Scientist: The target is a predicted methylated DNA-protein cysteine methyltransferase from Streptococcus: MSSQNQKRTAFLAPDDYKDLLARIPAGKVATLASLREYMTAERGIHFTNPFETGVGVLVLAWKDDDLPYWRVLKAGGELNGKYPGGLSAQKEKLESEGLPVIAKGQRLFVKDYEEYLVDFSDSGK

The starting 65-residue minibinder is: QEEEEEEELEGLSDEELEEILFSDEVIELVKKYVRIWEKSGNSDDMNEIFRRMVVRYKAKVFGKN

The predicted pose of the binder on its target:
């Protein structure tokens, strides 16, 4: 029903996510799913490839310490041990920004992470 | 083909996708890619190298796709 052709899958590279990561403020978080959802809507594409998104975020995390990659969580608000410095570094960064990190066994999560999700469409609020 | 790959990915939970995506193998590929990028500095060439890396890894995980 879109006049756009919905069959096209756009290929997205790390540079496509750079500005989006930079827009996550301290005290807020995103997930891979929320990043994908926004890119799908903003670029008017049918599908955002989760490997491109995830690998793109990882590339940015390992390339550029200034981007707040640690604010991008795994599903369920889980911390990602594959970022530079591992779970310990990410936990420290998130806690310093006021995010509650809890343990469930060996895994770490932001408690009630949905309360802290950034709304990329609402940059003024 | 790309539509079939898209449908297979949509059939996996976010957790399942993330287990495949955040493996030690992927991290080593990412670190290698970053070192190349730091030396080159040219984003157009690096976008193509990135695409090939992602396509090859997906094919390895999901077979020929």
């Amino acid at each position: 029903m879109s006049s756009q052709n919905q069959k096209r899958t756009a290929f997205l590279a790390p540079d496509d996510y750079k500005d989006l990561l930079a827009r996550i403020p301290a005290g807020k978080v995103a997930t891979l799913a929320s990043l994908r959802e926004y890119m799908t809507a903003e670029r008017g594409i049918h599908f955002t490839n989760p490997f491109e998104t995830g690998v793109g975020v990882l590339v940015l995390a390992w390339k550029d310490d200034d981007l707040p990659y640690w604010r991008v969580l795994k599903a369920g608000g889980e911390l990602n041990g594959k970022y530079p410095g591992g779970l310990s570094a990410q936990k420290e960064k998130l806690e310093s920004e006021g995010l509650p990190v809890i343990a469930k066994g060996q895994r770490l999560f932001v408690k009630d992470y949905e309360e802290y999700l950034v709304d990329f469409s609402d940059s003024g609020k | 083909q790309e539509e079939e790959e898209e449908e297979e990915l949509e059939g996996l939970s976010d957790e399942e996708l993330e287990e495949i995506l955040f493996s030690d193998e992927v991290i080593e590929l990412v670190k290698k890619y970053v070192r190349i990028w730091e030396k080159s500095g040219n984003s157009d060439d690096m976008n193509e190298i990135f695409r090939r890396m992602v396509v090859r890894y997906k094919a390895k995980v999901f077979g020929k796709n």

Where do they meet?

Colleague: On a hydrophobic target surface including Phe11, Phe51, Val55, Leu58, Val59 and Trp62, bordered by Lys63, Lys74 and Lys82. All structures and binding effects here are computed, not measured. Mutations are always in the binder, and the residues they touch are the target's.

Scientist: Asparagine 42, in a loop, has no stable contact. Tell me whether mutating it to aspartate gains or loses affinity.

Colleague: It gains predicted affinity and becomes the best design so far. The aspartate has no partner either. Binder Glu38 and Val54 pick up contacts, but the cause is unclear.

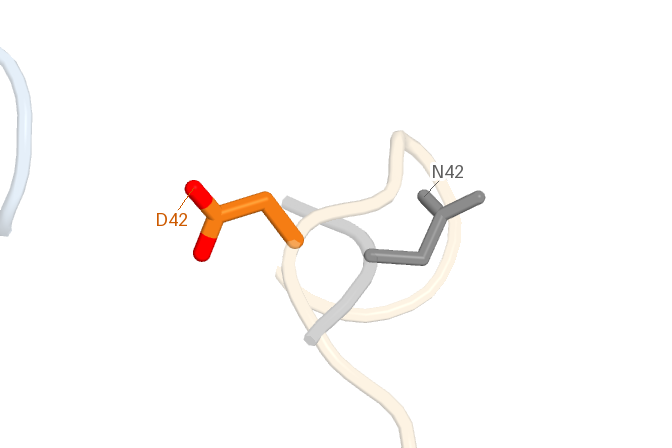
Asparagine 42 to aspartate, old side chain gray and new orange, with no target residue (otherwise blue) near enough to draw. Throughout, dashed lines are the polar contacts of just the one model drawn; the text counts only contacts that most of the models share.

Scientist: Leucine 9 touches Pro50 and Phe51, glutamate 18 hydrogen-bonds to Ala75's backbone beside Lys74, and valine 30 meets Leu58, Val59 and Trp62. Should I expect a boost from phenylalanine, lysine and glutamate, respectively?

Colleague: No, expect a steep decline. No reliable pose emerges, so explanations are tentative: glutamate may bury a charge, and lysine may repel Lys74.

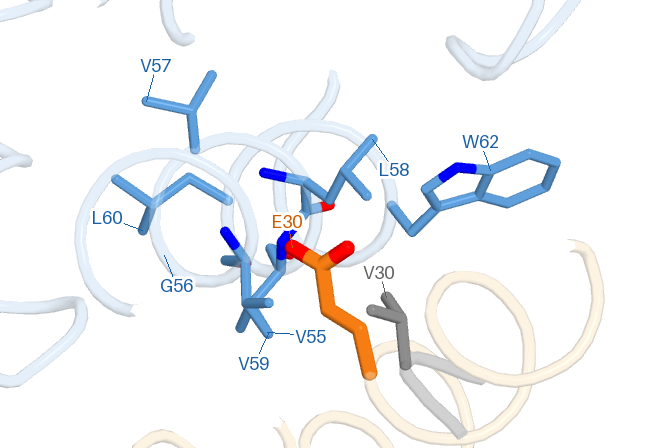
Valine 30 to glutamate, overlaid on the earlier pose, near Leu58, Val59 and Trp62.

Scientist: Aspartate 24 pairs with Lys82, valine 34 touches Val59, Trp62 and Lys63, and phenylalanine 62 meets Phe51. Is it true that mutating them to tryptophan, phenylalanine and tyrosine leaves binding unaffected?

Colleague: No, predicted binding drops sharply. The salt bridge disappears and the tyrosine leaves Phe51. Position 34 keeps its neighbours but may crowd them.

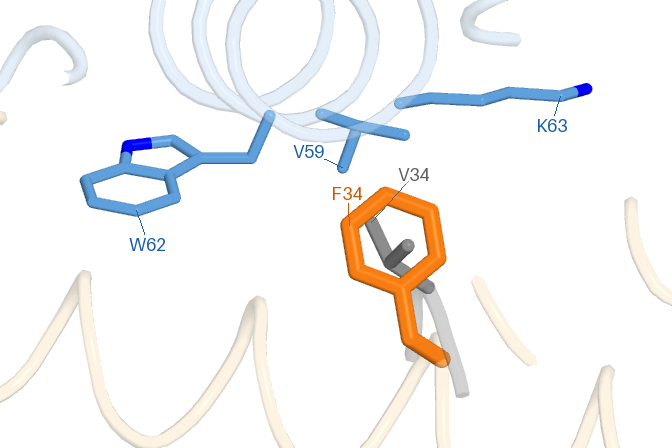
Valine 34 to phenylalanine, with Val59, Trp62 and Lys63.

Scientist: Could lysine 31 to tryptophan, tyrosine 33 to valine and lysine 58 to tyrosine weaken the interaction? The originals touch Trp62, Val59 and Phe51, respectively.

Colleague: Yes, they are predicted to weaken it. The first two keep their partners, while the new tyrosine moves to Asn49. Less coverage of Phe51 may contribute.

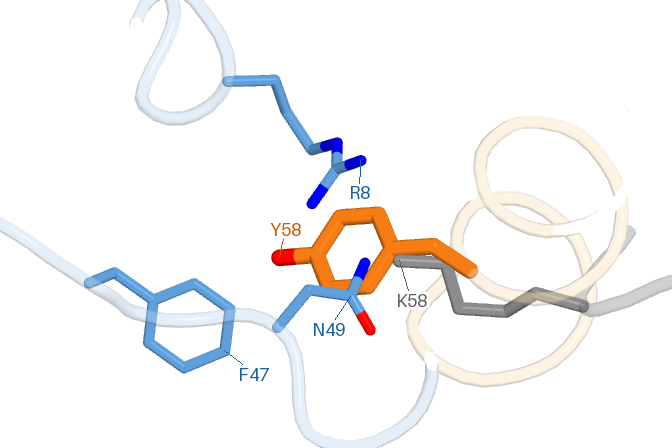
Lysine 58 to tyrosine near Phe47 and Asn49, with the old binder overlaid on the new pose.

Scientist: Glutamate 15 pairs with Arg107, loop phenylalanine 22 sits among Leu32, Gly54, Leu58 and Lys74, and isoleucine 27 touches Leu58 and Lys82. Is mutating them to isoleucine, glutamate and leucine likely to hurt?

Colleague: Yes, modelled binding suffers. The Arg107 bridge goes and the leucine shifts to Trp62. The new glutamate pairs with Lys74, which probably cannot replace the ring's hydrophobic packing.

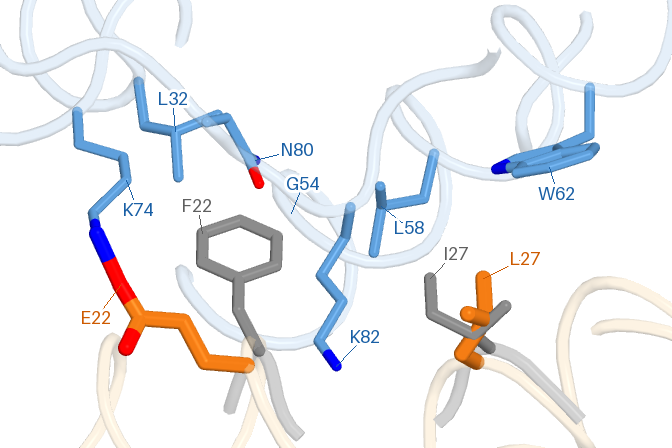
Phenylalanine 22 to glutamate and isoleucine 27 to leucine, with Leu58, Trp62 and Lys74.

Scientist: On helix 3, asparagine 47 touches Ala13, arginine 51 Phe11, and tyrosine 57 Phe51. Does mutating them to lysine, tyrosine and arginine gain or lose affinity?

Colleague: It loses predicted affinity. The lysine only grazes Phe11, while the others keep their partners. Losing the Ala13 contact or the ring against Phe51 could be responsible.

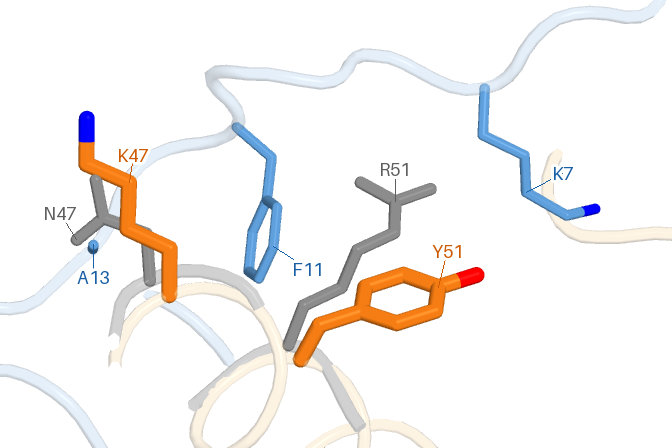
Arginine 51 to tyrosine and asparagine 47 to lysine, with Phe11 and Ala13.

Scientist: Should I expect leucine 9 to isoleucine, asparagine 47 to arginine and phenylalanine 62 to leucine to boost binding? The asparagine touches Ala13, and both others Phe51.

Colleague: Yes, a boost is predicted, making this the best design so far. The arginine keeps Ala13, hydrogen-bonds to Phe11's backbone and pairs with Asp16. Position 62 retains Phe51, while position 9 disengages. Arginine's new bonds plausibly help, though no design isolates them.

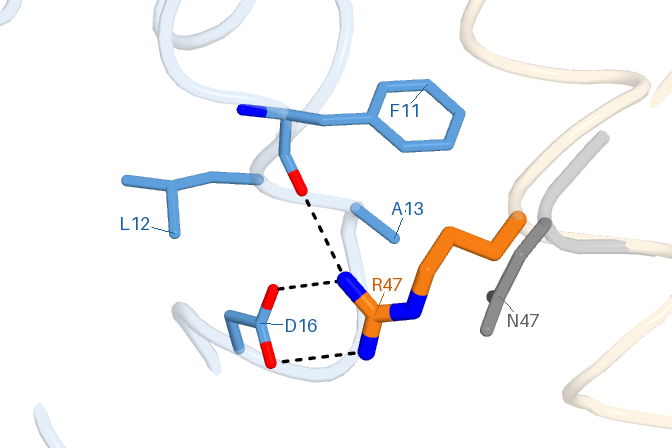
Asparagine 47 to arginine, with Phe11, Ala13 and Asp16.

Scientist: Glutamate 8 has no steady partner, aspartate 14 pairs with Arg36, and leucine 62 touches Phe51. Would mutating them to aspartate, methionine and lysine leave binding unaffected?

Colleague: No, computed binding falls greatly and the pose shifts. None of the replacements holds a contact, so losing both salt bridge and hydrophobic packing probably matters.

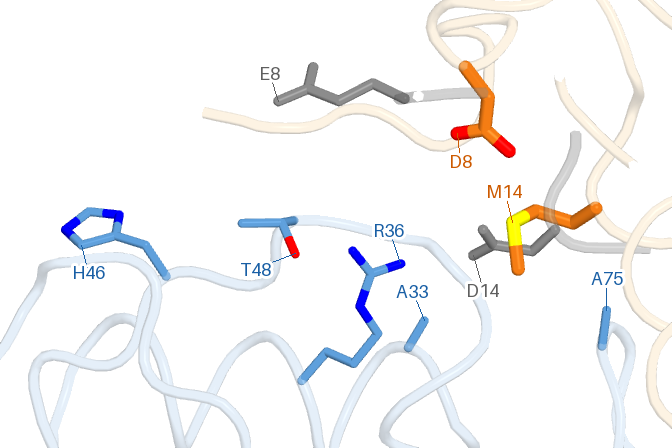
Aspartate 14 to methionine and glutamate 8 to aspartate, with Arg36 and His46.

Scientist: Could glutamate 18 to aspartate weaken the interaction? From helix 1, the glutamate reaches Leu32, Lys74 and Ala75.

Colleague: Unlikely; predicted binding stays similar, and the mutation is not kept. The shorter acid loses Leu32 but retains Lys74 and the Ala75 hydrogen bond, which apparently suffice.

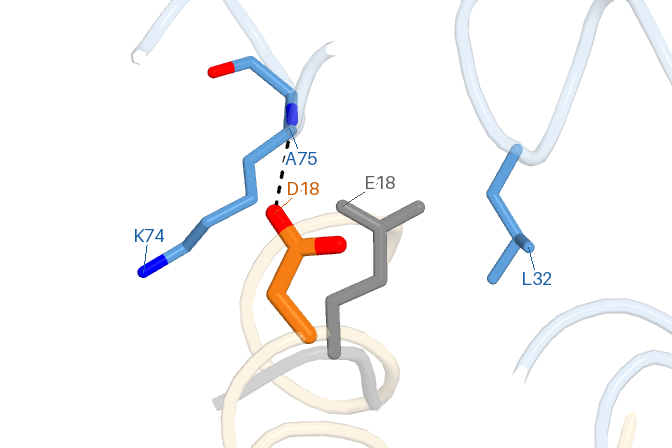
Glutamate 18 to aspartate, with Leu32, Lys74 and Ala75.

Scientist: Nearby, leucine 21 rests against Phe51 and Gly54. Let me know whether mutating it to isoleucine is likely to hurt.

Colleague: No, expect about the same binding, so leucine stays. Isoleucine keeps both contacts and adds Pro50, seemingly doing the same hydrophobic job.

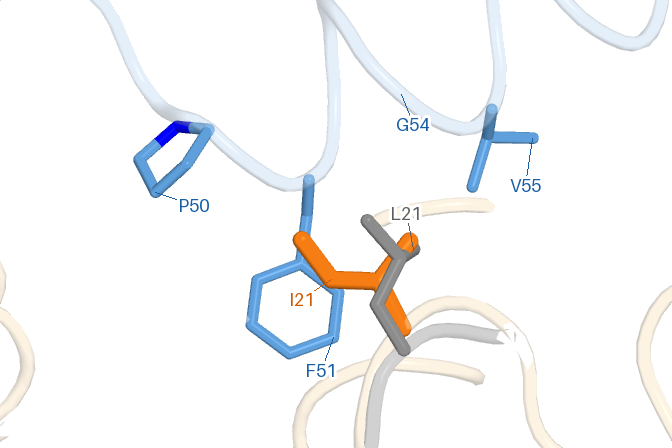
Leucine 21 to isoleucine, with Pro50, Phe51 and Gly54.

Scientist: Arginine 51 lies against Phe11. Tell me whether mutating it to glutamine gains or loses affinity.

Colleague: Neither; predicted affinity is essentially unchanged, and arginine stays. Glutamine also touches Phe11, suggesting the charge is dispensable.

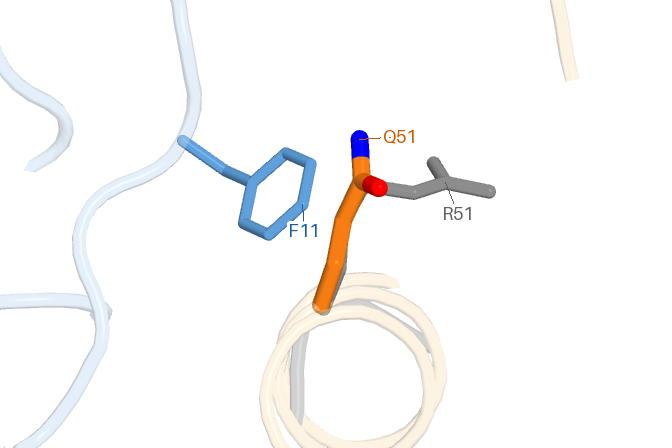
Arginine 51 to glutamine, beside Phe11.

Scientist: Glutamate 15 pairs with Arg107, isoleucine 27 now touches Trp62 and Lys82, and lysine 58 meets Phe51. Should I expect a boost from mutating them to alanine, valine and serine?

Colleague: Yes, expect one; this becomes the best design so far. Alanine gives up the bridge and just brushes Ala75, while valine keeps both partners. Serine retains Phe51 and hydrogen-bonds to Asn49, which may help, but the three effects cannot be separated.

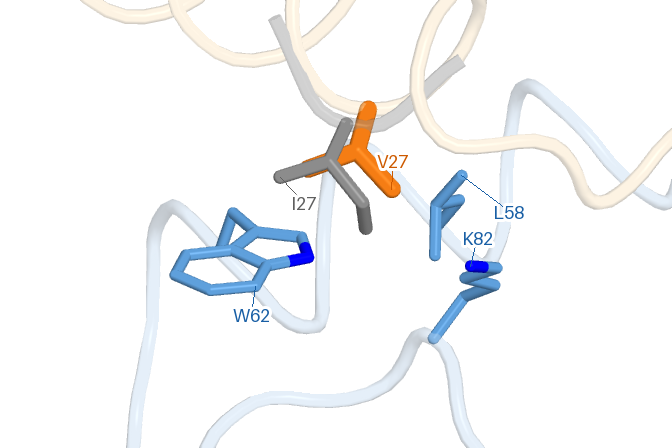
Isoleucine 27 to valine, with Leu58, Trp62 and Lys82.

Scientist: Leucine 21 touches Phe51 and Gly54, valine 26 skims Val55 and Leu58, and valine 61 meets Phe51. Is it true that mutating them to isoleucine, alanine and alanine leaves binding unaffected?

Colleague: Yes, essentially, in the prediction, and none is kept. Positions 21 and 61 still reach Phe51, and 26 still skims Leu58, so those valines' bulk seems unnecessary.

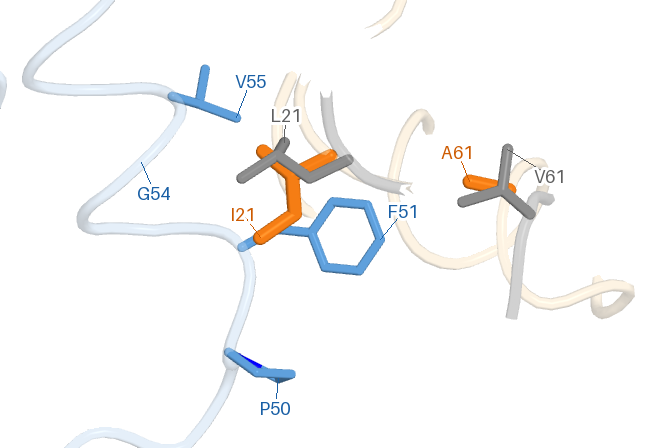
Leucine 21 to isoleucine and valine 61 to alanine, around Phe51.

Scientist: Could leucine 21 to isoleucine alone, at Phe51 and Gly54, weaken the best design so far?

Colleague: Unlikely; modelled binding stays similar, and leucine remains. Isoleucine loses Gly54 but holds Phe51, probably the more important partner.

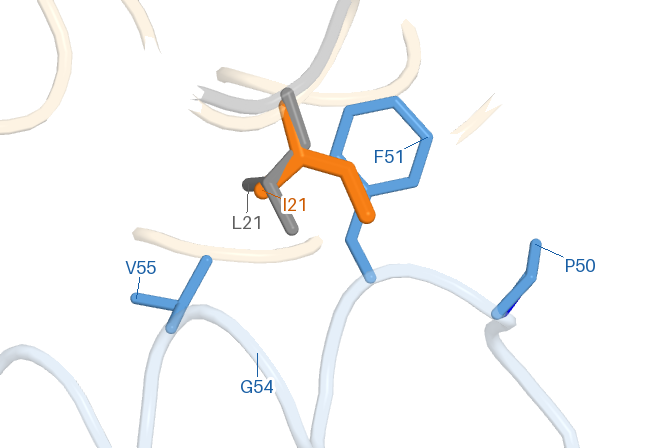
Leucine 21 to isoleucine, with Phe51 and Gly54.

Scientist: Are valine 26 to phenylalanine, tryptophan 37 to leucine and valine 61 to isoleucine likely to hurt? The valines sit as before, and the helix 2 tryptophan spans Asp15, Val59 and Lys63.

Colleague: Yes, predicted binding suffers badly. Phenylalanine settles against Val55 and Leu58, and isoleucine keeps Phe51, but leucine reaches only Lys63. Losing the broad indole ring is a plausible cause.

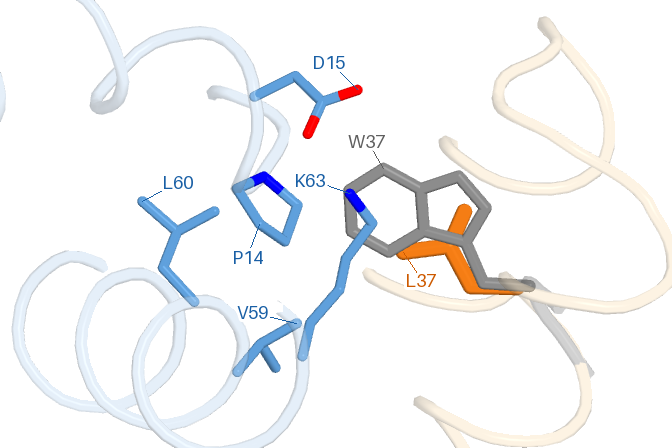
Tryptophan 37 to leucine, with Asp15, Val59 and Lys63.

Scientist: Phenylalanine 22 nestles by Leu32 and Leu58, tyrosine 33 touches Pro14 and Val59, and valine 54 meets Phe11, Asn49, Phe51 and Val55. Does mutating them to leucine, isoleucine and glutamate gain or lose affinity?

Colleague: It loses computed affinity. Leucine reaches only Gly54 and Lys74, and isoleucine loses Pro14. Glutamate hydrogen-bonds to Asn49 but approaches Glu52. Thinner packing and charge repulsion may both contribute.

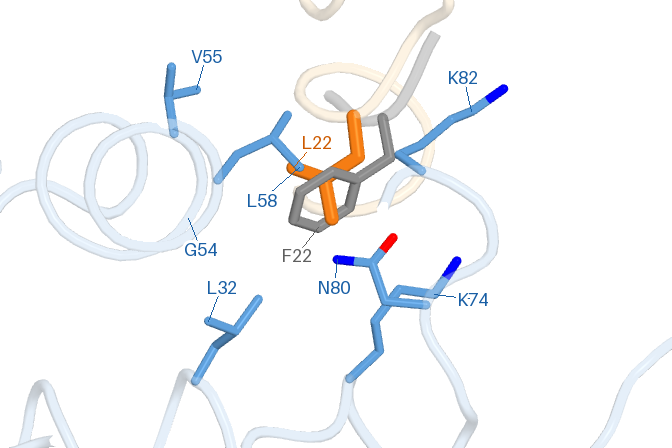
Phenylalanine 22 to leucine, with Leu32, Gly54, Leu58 and Lys74.

Scientist: Glutamate 18 still touches Leu32, Lys74 and Ala75. Should I expect mutating it to aspartate to boost binding now?

Colleague: No, expect no real change, so glutamate stays. Aspartate again keeps Lys74 and the Ala75 hydrogen bond, suggesting its reach to Leu32 matters little.

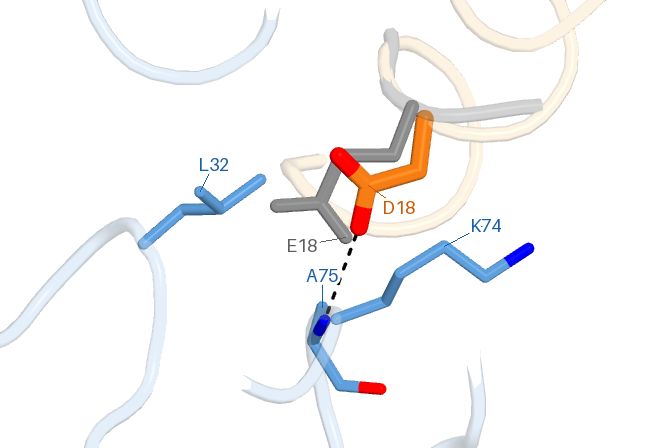
Glutamate 18 to aspartate, beside Leu32, Lys74 and Ala75.

Scientist: Which design is best overall?

Colleague: It combines leucine 9 to isoleucine, glutamate 15 to alanine, isoleucine 27 to valine, asparagine 42 to aspartate, asparagine 47 to arginine, lysine 58 to serine and phenylalanine 62 to leucine. It has a confidently modelled interface and is predicted to bind far better than the start: QEEEEEEEIEGLSDAELEEILFSDEVVELVKKYVRIWEKSGDSDDMREIFRRMVVRYSAKVLGKN

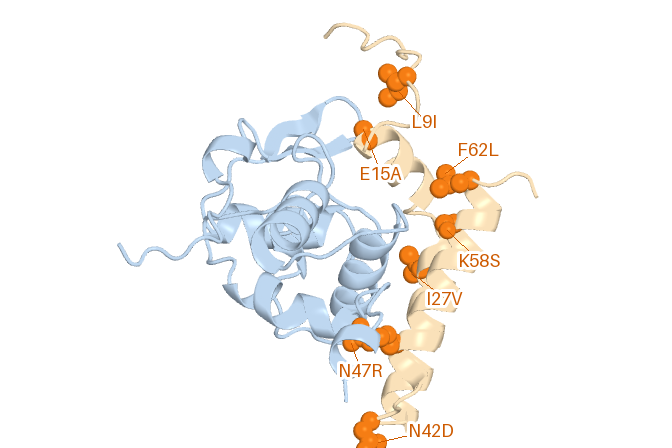
The final complex, target pale blue and binder pale orange, with mutated side chains as orange spheres.

Scientist: What does this target want from a binder?

Colleague: The predictions favor a hydrophobic face, with large aromatics at binder Phe22 and Trp37, compact side chains at binder Val30, Val34 and Val54, and nonpolar cover for target Phe51 from positions 21, 57 and 62. Binder Phe50 also packs widely, though no design varies it.

Around that face, they favor an acid of either length at 18, aspartate at 24 facing Lys82, arginine at 47 reaching Asp16, and serine at 58 bonding to Asn49. Aspartate at 42 helps without a steady contact.

They disfavor shrinking those aromatics, crowding position 34, burying charges and bringing like charges together. Most of these lessons come from grouped mutations, so each position's share remains an inference.